The binder covers a mixed surface on the putative sterol carrier protein of Rhodothalassium salexigens: a helical patch rich in methionine, beside a strand and loops bearing polar and charged residues. It is an 82-residue minibinder that meets this surface with a loop and its second and third helices. All structures and binding effects here are computed, not measured.

Target sequence: MSLEDMTNSVREKVSGASLNATVKFDMGDTGVIRLIGGNPPEVDNDDAAADCTIKVAQSDLQDILDGAQDAQTAFMMGKLQVEGDMGAAMQLAGAL

Starting binder sequence: SDTRRELKEVLKEIFAANGSDDRVVLGGGPLGERFRRLLREFYEERRDRLSPEEIFDEFWRIFEEAREARRRERERERRRRQ

The two are predicted to dock like this:
């Protein structure tokens, strides 16, 4: 699944949600998916500052977006490394 | 050993190392690796009895307790210096 396809999937999943902070999925060389706080959040691929950065492998994020892996379980298994505002991460987990 | 207590203590160490209880790094370095191992143990001990959501809710309570305890410790330290 391409970065563009993953980005569109995230945008779809958060289309009915609200975020009050900026959260960034950092997949390393693949790139980033950034959610800018709002109702609904704006989604782009700009590698800029965020209130919370979630480091994750592309394949692991794909599994979460496809519903093959529960996001909360992925976190507890060490697949997600959270940096910054944990409250923002919690809010986003509720939207996915 | 009590994984709930150990998890709370490692989180307090992470908050102290980062110099902030609001913005933390939960996955990097040796302290982050210890956190991940404890979190995995915490999950494994509960997965037969609780849903992923219930286990995560318990974790979040521990996280908030550790954050609040660290805030109180910092406040006490500031008063002693003044």
């Amino acid at each position: 699944m391409s970065l563009e396809d993953m980005t569109n999937s995230v945008r779809e999943k958060v289309s009915g949600a609200s975020l009050n902070a900026t959260v960034k999925f950092d997949m390393g060389d693949t790139g980033v998916i950034r959610l800018i706080g709002g109702n609904p959040p704006e989604v782009d691929n700009d590698d800029a500052a965020a209130d919370c950065t979630i480091k994750v492998a592309q394949s692991d994020l794909q599994d979460i977006l496809d519903g093959a892996q529960d996001a909360q379980t992925a976190f507890m298994m060490g697949k997600l490394q959270v940096e910054g505002d944990m409250g923002a991460a919690m809010q986003l987990a509720g939207a996915l | 050993s009590d994984t709930r207590r150990e998890l709370k203590e490692v989180l307090k160490e992470i908050f102290a190392a980062n110099g902030s209880d609001d913005r933390v790094v939960l996955g990097g370095g040796p302290l982050g690796e210890r956190f991940r191992r404890l979190l995995r143990e915490f999950y494994e001990e509960r997965r037969d009895r609780l849903s992923p959501e219930e286990i995560f809710d318990e974790f979040w309570r521990i996280f908030e307790e550790a954050r609040e305890a660290r805030r109180r410790e910092r406040e006490r330290e500031r008063r002693r210096r003044q």

Each trial makes substitutions in the reference, the best design so far, beginning with the starting binder. Residues belong to the binder unless marked as the target's.

Q: Does Val25Asn+Phe42Leu damage binding to the target?

A: It doesn't; predicted binding improves, and both substitutions enter the reference. In the loop, Asn25 rests against target Glu83 as valine did, while position 42 in helix 2 has no lasting target contact before or after. Arg23 loses its salt bridge to target Asp51, and Leu26 leaves target Met86. The contacts do not explain the gain.

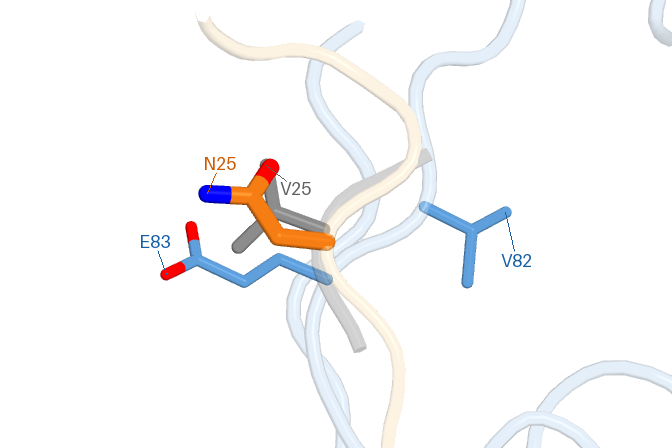
Val25Asn near target Val82 and Glu83, with the old side chain gray, the new one orange and target residues blue. In every panel, a dashed line is a polar contact in that particular model; the text follows the consensus of the predictions, so the two can differ.

Q: Does binding rise after Asn25Thr+Gly27Glu+Tyr43Glu?

A: No, it is predicted to fall. In helix 2, Tyr43 covers target Thr73, Met76 and Met77, whereas glutamate reaches only Met76. Thr25 shifts from target Glu83 to Gly84, Glu27 finds no stable partner, and the loop loses hydrogen bonds to the backbone of target Asp51 and Gly84. Either the missing ring or the disturbed loop could be responsible.

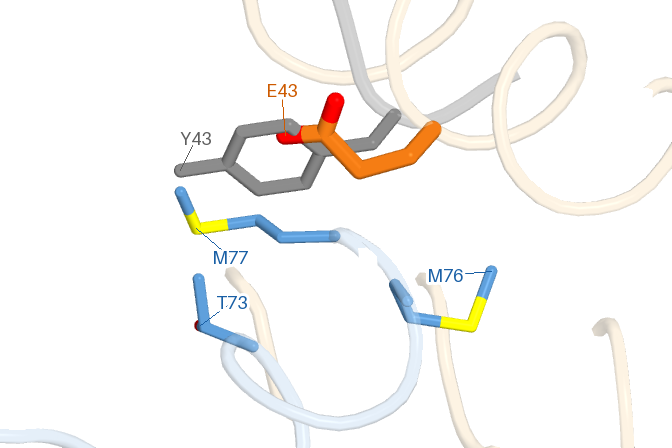
Tyr43Glu with target Thr73, Met76 and Met77.

Q: Does Arg23Lys+Val24Ala+Arg40Asn hurt or help binding?

A: It hurts modelled binding. Lys23 keeps the positive charge but lacks arginine's hydrogen bond to the backbone of target Asp51. Ala24 preserves the backbone bond to target Gly84. In helix 2, the shorter Asn40 only grazes target Met77, which Tyr43 also leaves. Arginine's reach may matter at both sites.

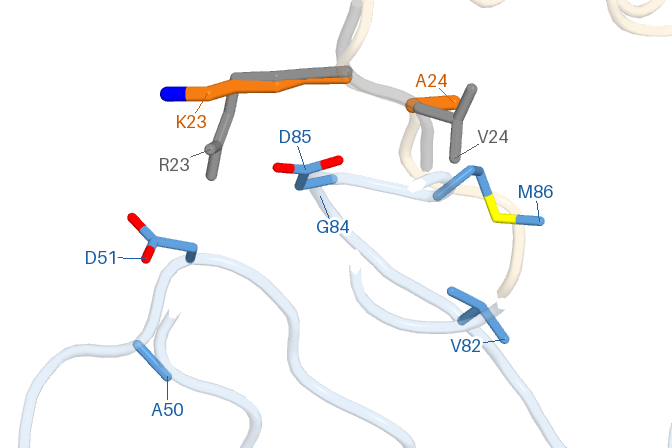
Arg23Lys+Val24Ala near target Asp51, Val82, Gly84 and Met86.

Q: Is binding damaged by Gly27Asp+Tyr43His?

A: It is; computed binding suffers. Asp27 brings a negative charge close to target Glu83. His43, like the earlier glutamate, touches target Met76 but gives up Thr73 and Met77. Charge repulsion and poorer coverage by a smaller, more polar ring are both plausible costs.

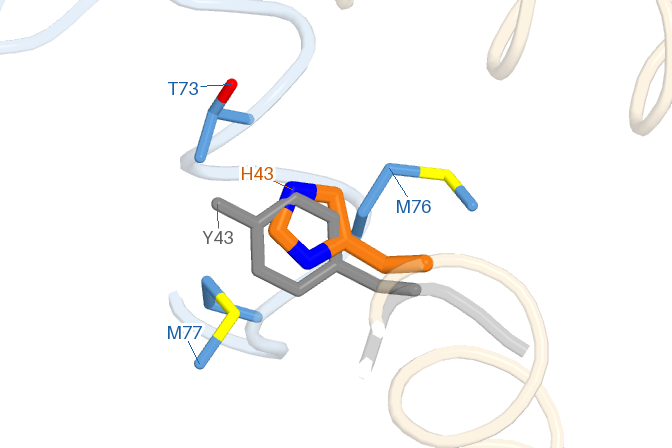
Tyr43His with target Thr73, Met76 and Met77.

Q: Does Leu39Val+Phe63Tyr raise binding?

A: No, predicted binding stays about flat, and the reference stands. The shorter Val39 in helix 2 keeps contact with target Met76 but no longer reaches target Phe75. In helix 3, Tyr63 lies against target Met86 as phenylalanine did, suggesting room for the added hydroxyl.

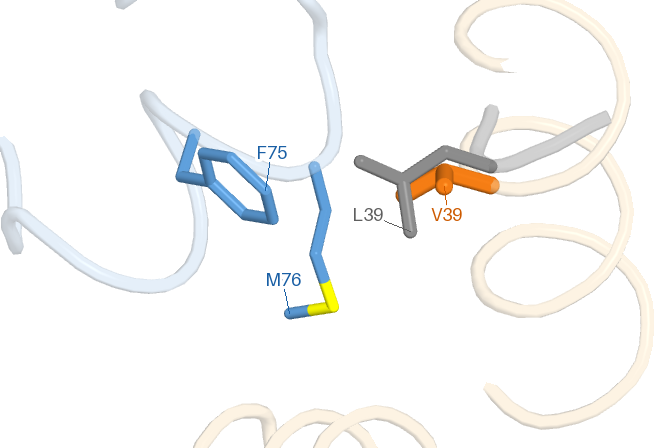
Leu39Val with target Phe75 and Met76.

Q: Is Arg23Gln+Pro52Leu a help or a hindrance to binding?

A: A large hindrance, in the prediction. Gln23 stays against target Gly84 but loses the hydrogen bond to target Asp51. Leu52 in helix 3 settles against target Gln72 and Thr73, which proline only brushed, yet Tyr43 leaves that threonine and Ile55 leaves target Met76. The added bulk may displace neighbouring contacts, although the loop change could also account for the loss.

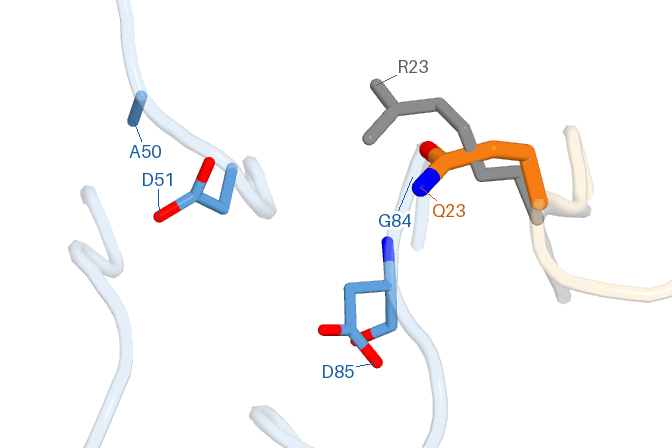
Arg23Gln with target Ala50, Asp51, Gly84 and Asp85.

Q: Does Phe56His+Phe63His harm binding?

A: It does; expected binding suffers greatly. In helix 3, His56 gains a hydrogen bond to target Gln72 but loses target Phe75, as does Phe35. His63 still meets target Met86. Polar rings probably suit this oily patch less well than phenylalanine, and the new hydrogen bond does not compensate.

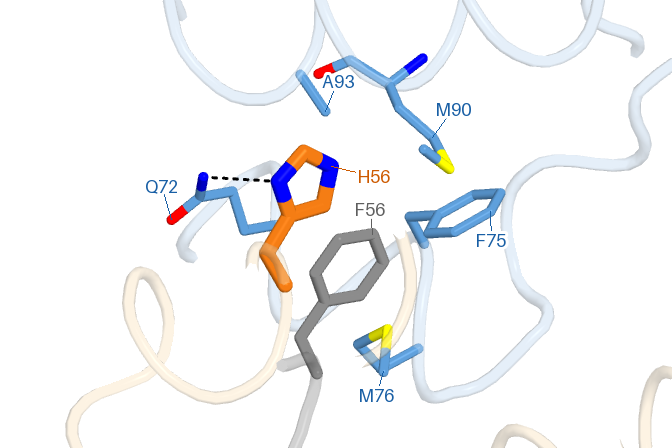
Phe56His with target Gln72, Phe75, Met76 and Met90.

Q: Does binding strengthen with Arg40Glu+Ile55Phe?

A: No, computed binding falls sharply. Arg40 lies along target Met77, a contact that Glu40 lacks, and Tyr43 comes away from target Thr73 and Met77. Phe55 in helix 3 touches target Met76 just as isoleucine did. As with the earlier asparagine, position 40 may be too short to offer methionine a nonpolar surface.

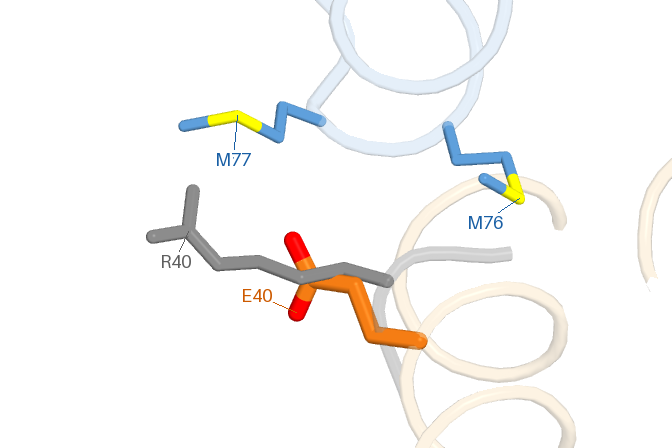
Arg40Glu with target Met76 and Met77.

Q: Does Val24Thr+Phe56Met help binding or hurt it?

A: It hurts predicted binding badly. Thr24 keeps the backbone hydrogen bond to target Gly84, and Met56 retains phenylalanine's partners while adding target Met76. Leu26 loses touch with target Phe75, but these modest changes hardly explain so large a drop.

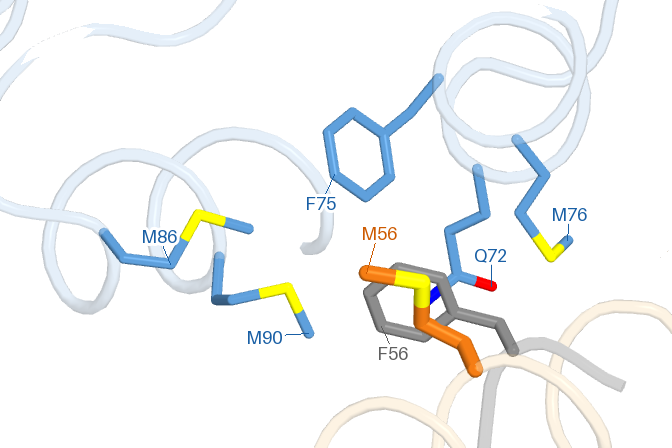
Phe56Met with target Gln72, Phe75, Met76 and Met90.

Q: Does Glu53Gln+Phe63Val weaken binding?

A: It does; modelled binding suffers. Gln53 in helix 3 turns a glancing contact with target Gln72 into a hydrogen bond. Val63 still touches target Met86, and the loop gains contacts there. Valine may cover that methionine less well than a ring does, but the contacts give no clear cause.

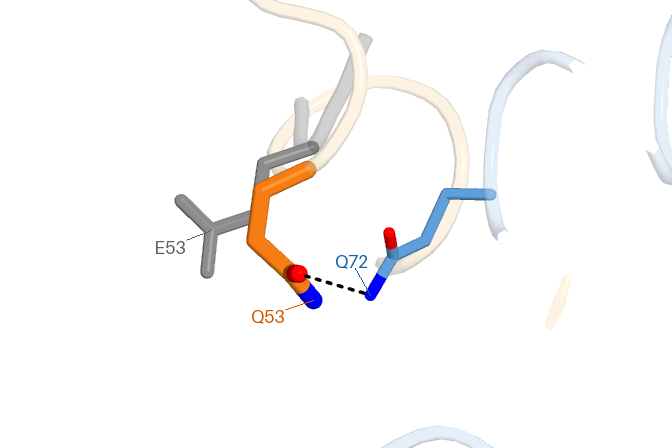
Glu53Gln with target Gln72.

Q: Does binding rise after Gly28Asp+Leu39Ala+Trp60Met?

A: Yes, it is predicted to rise, and all three substitutions join the reference. Where glycine had no partner, Asp28 in the loop forms a salt bridge with target Lys55, though it also nears the negative target Glu83. Ala39 gives up target Phe75 and only skims target Met76, which Leu42 now touches. Met60 in helix 3 keeps target Met90 but releases Met86. The salt bridge or an easier fit of smaller side chains could contribute; the trial cannot separate them.

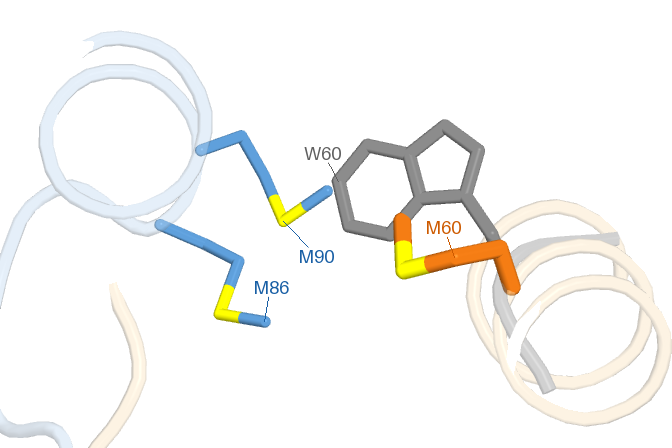
Trp60Met with target Met86 and Met90.

Q: Does Phe35Leu+Phe59Trp hurt or help binding?

A: It hurts computed binding severely. Phe35 in helix 2 rests against target Phe75, whereas leucine makes no lasting contact. Trp59 in helix 3 keeps the same partners as phenylalanine, target Phe75 and Met76. Losing the aromatic pairing is a likely cost, though crowding by tryptophan is also possible.

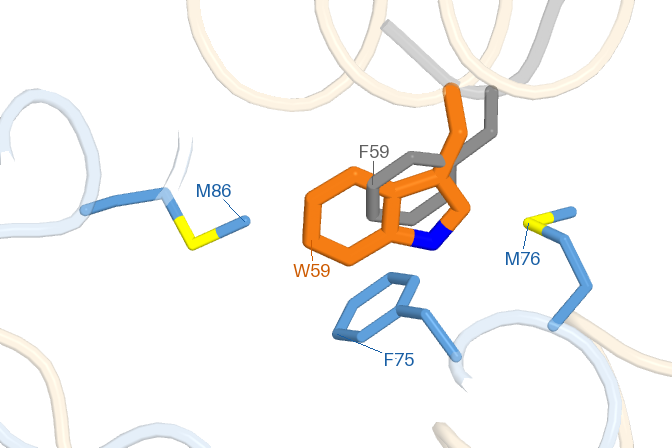
Phe59Trp with target Phe75, Met76 and Met86.

Q: Is binding harmed by Gly27Val+Gly32Ala?

A: It isn't; predicted binding improves, and the reference takes both substitutions. Glycine at 27 only brushes the target strand, while valine lies against its Gln81 and Glu83 without the negative charge of the earlier glutamate and aspartate. Ala32 has no stable target contact but may steady helix 2, since alanine favors helices more than glycine does. Either could help.

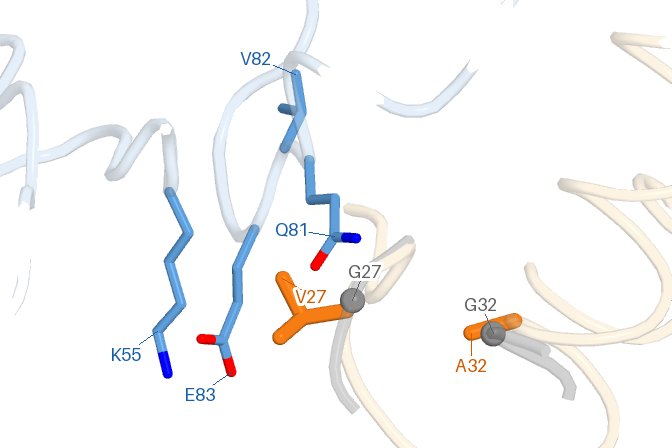
Gly27Val+Gly32Ala with target Lys55, Gln81, Val82 and Glu83.

Q: Does Lys12Arg+Ile14Ala increase binding?

A: No, expected binding stays about level, and neither substitution is kept. Both positions lie in helix 1 and engage the target neither before nor after. Elsewhere, Phe59 gains target Met86 and Met90 while the loop loses packing against target Phe75 and Val82, changes that may offset each other.

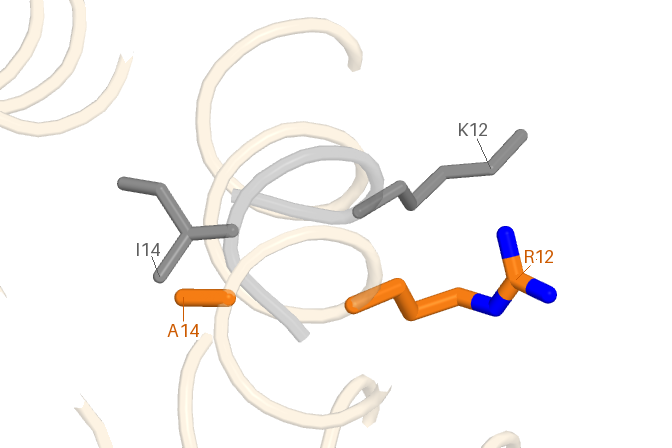
Lys12Arg+Ile14Ala, with no target residue near enough to draw.

Q: Does Ala39Lys+Glu53Ala help or hinder binding?

A: It greatly hinders modelled binding. Lys39 reaches target Phe75 and hydrogen-bonds to its backbone, but Leu26 and Phe35 both lose that residue. Ala53, like glutamate, scarcely meets target Gln72. Since leucine, valine and alanine all appear tolerated at 39, a long, charged side chain probably disrupts the nonpolar cluster.

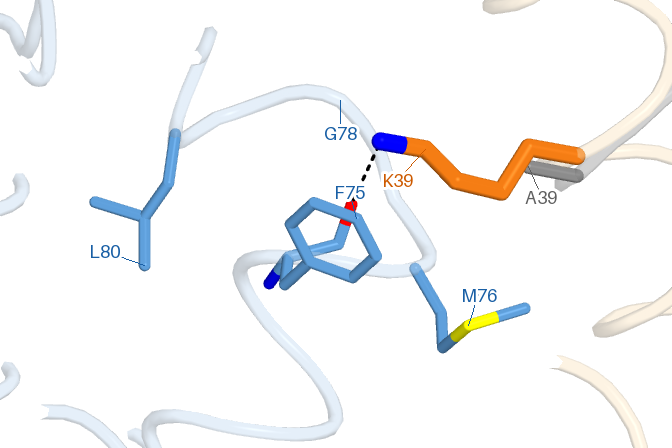
Ala39Lys with target Phe75, Met76, Gly78 and Leu80.

Q: Does Phe56Met+Met60Leu damage binding?

A: It doesn't; predicted binding is about stable, and the reference is unchanged. Met56 keeps target Gln72 and Phe75 and trades target Met90 for Met76, while Leu60 takes over methionine's contact with target Met90. Methionine can therefore serve at 56, so the drop with Val24Thr+Phe56Met may reflect the threonine or the different surrounding sequence.

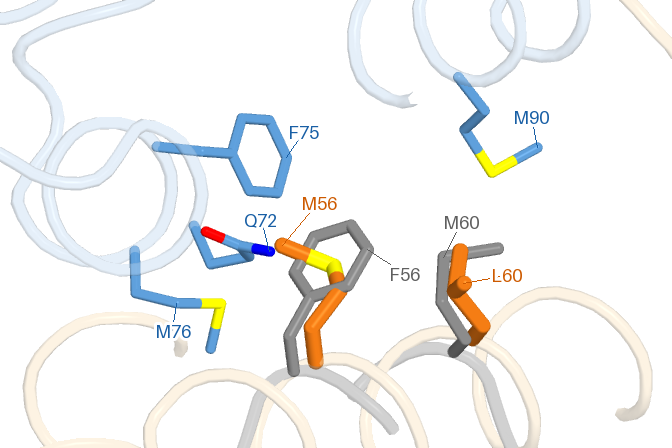
Phe56Met+Met60Leu with target Gln72, Phe75, Met76 and Met90.

Q: Does binding rise with Asn18Glu+Glu68Ala+Ala69Ile?

A: No, computed binding stays roughly flat, and the reference holds. Position 18 in helix 1 and positions 68 and 69 in helix 3 make no persistent target contact with old or new side chains, which probably explains the lack of effect.

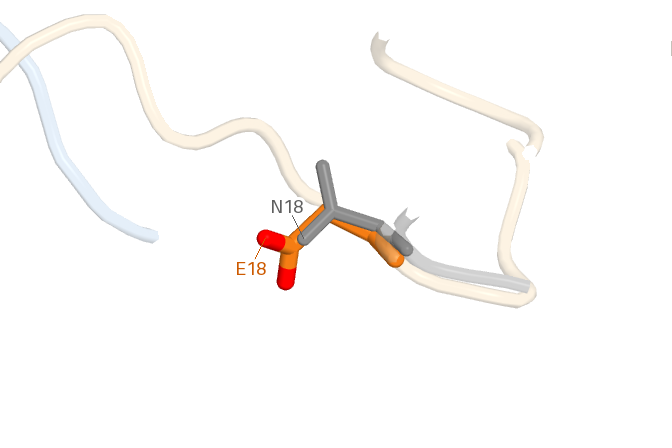
Asn18Glu, with no target residue near enough to draw.

The best design overall carries Val25Asn+Gly27Val+Gly28Asp+Gly32Ala+Leu39Ala+Phe42Leu+Trp60Met. It is predicted to bind far better than the starting binder, and its interface is modelled with confidence.

Final binder sequence: SDTRRELKEVLKEIFAANGSDDRVNLVDGPLAERFRRLARELYEERRDRLSPEEIFDEFMRIFEEAREARRRERERERRRRQ

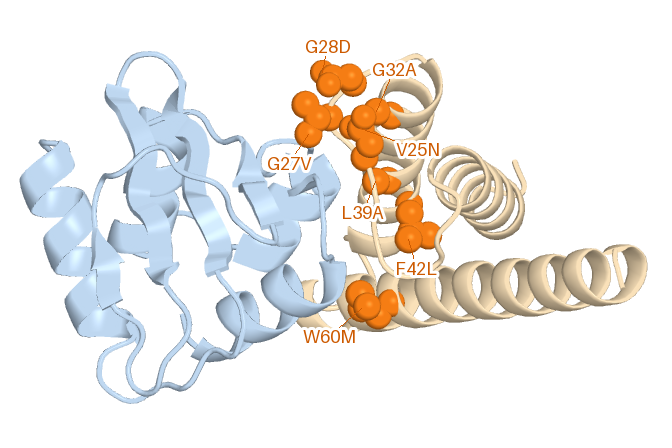
The whole final complex, with the target pale blue, the binder pale orange and side chains that differ from the start as orange spheres.

The predictions favor a nonpolar cover over target Phe75 and the surrounding methionines. Phe35, Phe56 and Phe59 gather on that ring with Leu26, although methionine can serve at 56 in some settings. Methionine or leucine at 60 suits target Met90, and phenylalanine or tyrosine at 63 suits target Met86. Along helix 2, the favored arrangement places a small nonpolar residue at 39 and Leu42 against target Met76, the long Arg40 against target Met77, and Tyr43 across target Thr73 and Met77.

In the loop, the predictions favor backbone hydrogen bonds from Val24 and Leu26 to target Gly84 and Val82, an uncharged side chain such as valine at 27, and arginine at 23. Neither Arg23's hydrogen bond to target Asp51 nor Asp28's salt bridge persists in the final model, so neither bond looks essential. Because substitutions always come in groups, the cautions are inferences too: avoid acids at 27, lysine at 39, shorter side chains at 23 and 40, smaller replacements for the rings at 35 and 43, and polar groups that win a hydrogen bond at the expense of packing around target Phe75.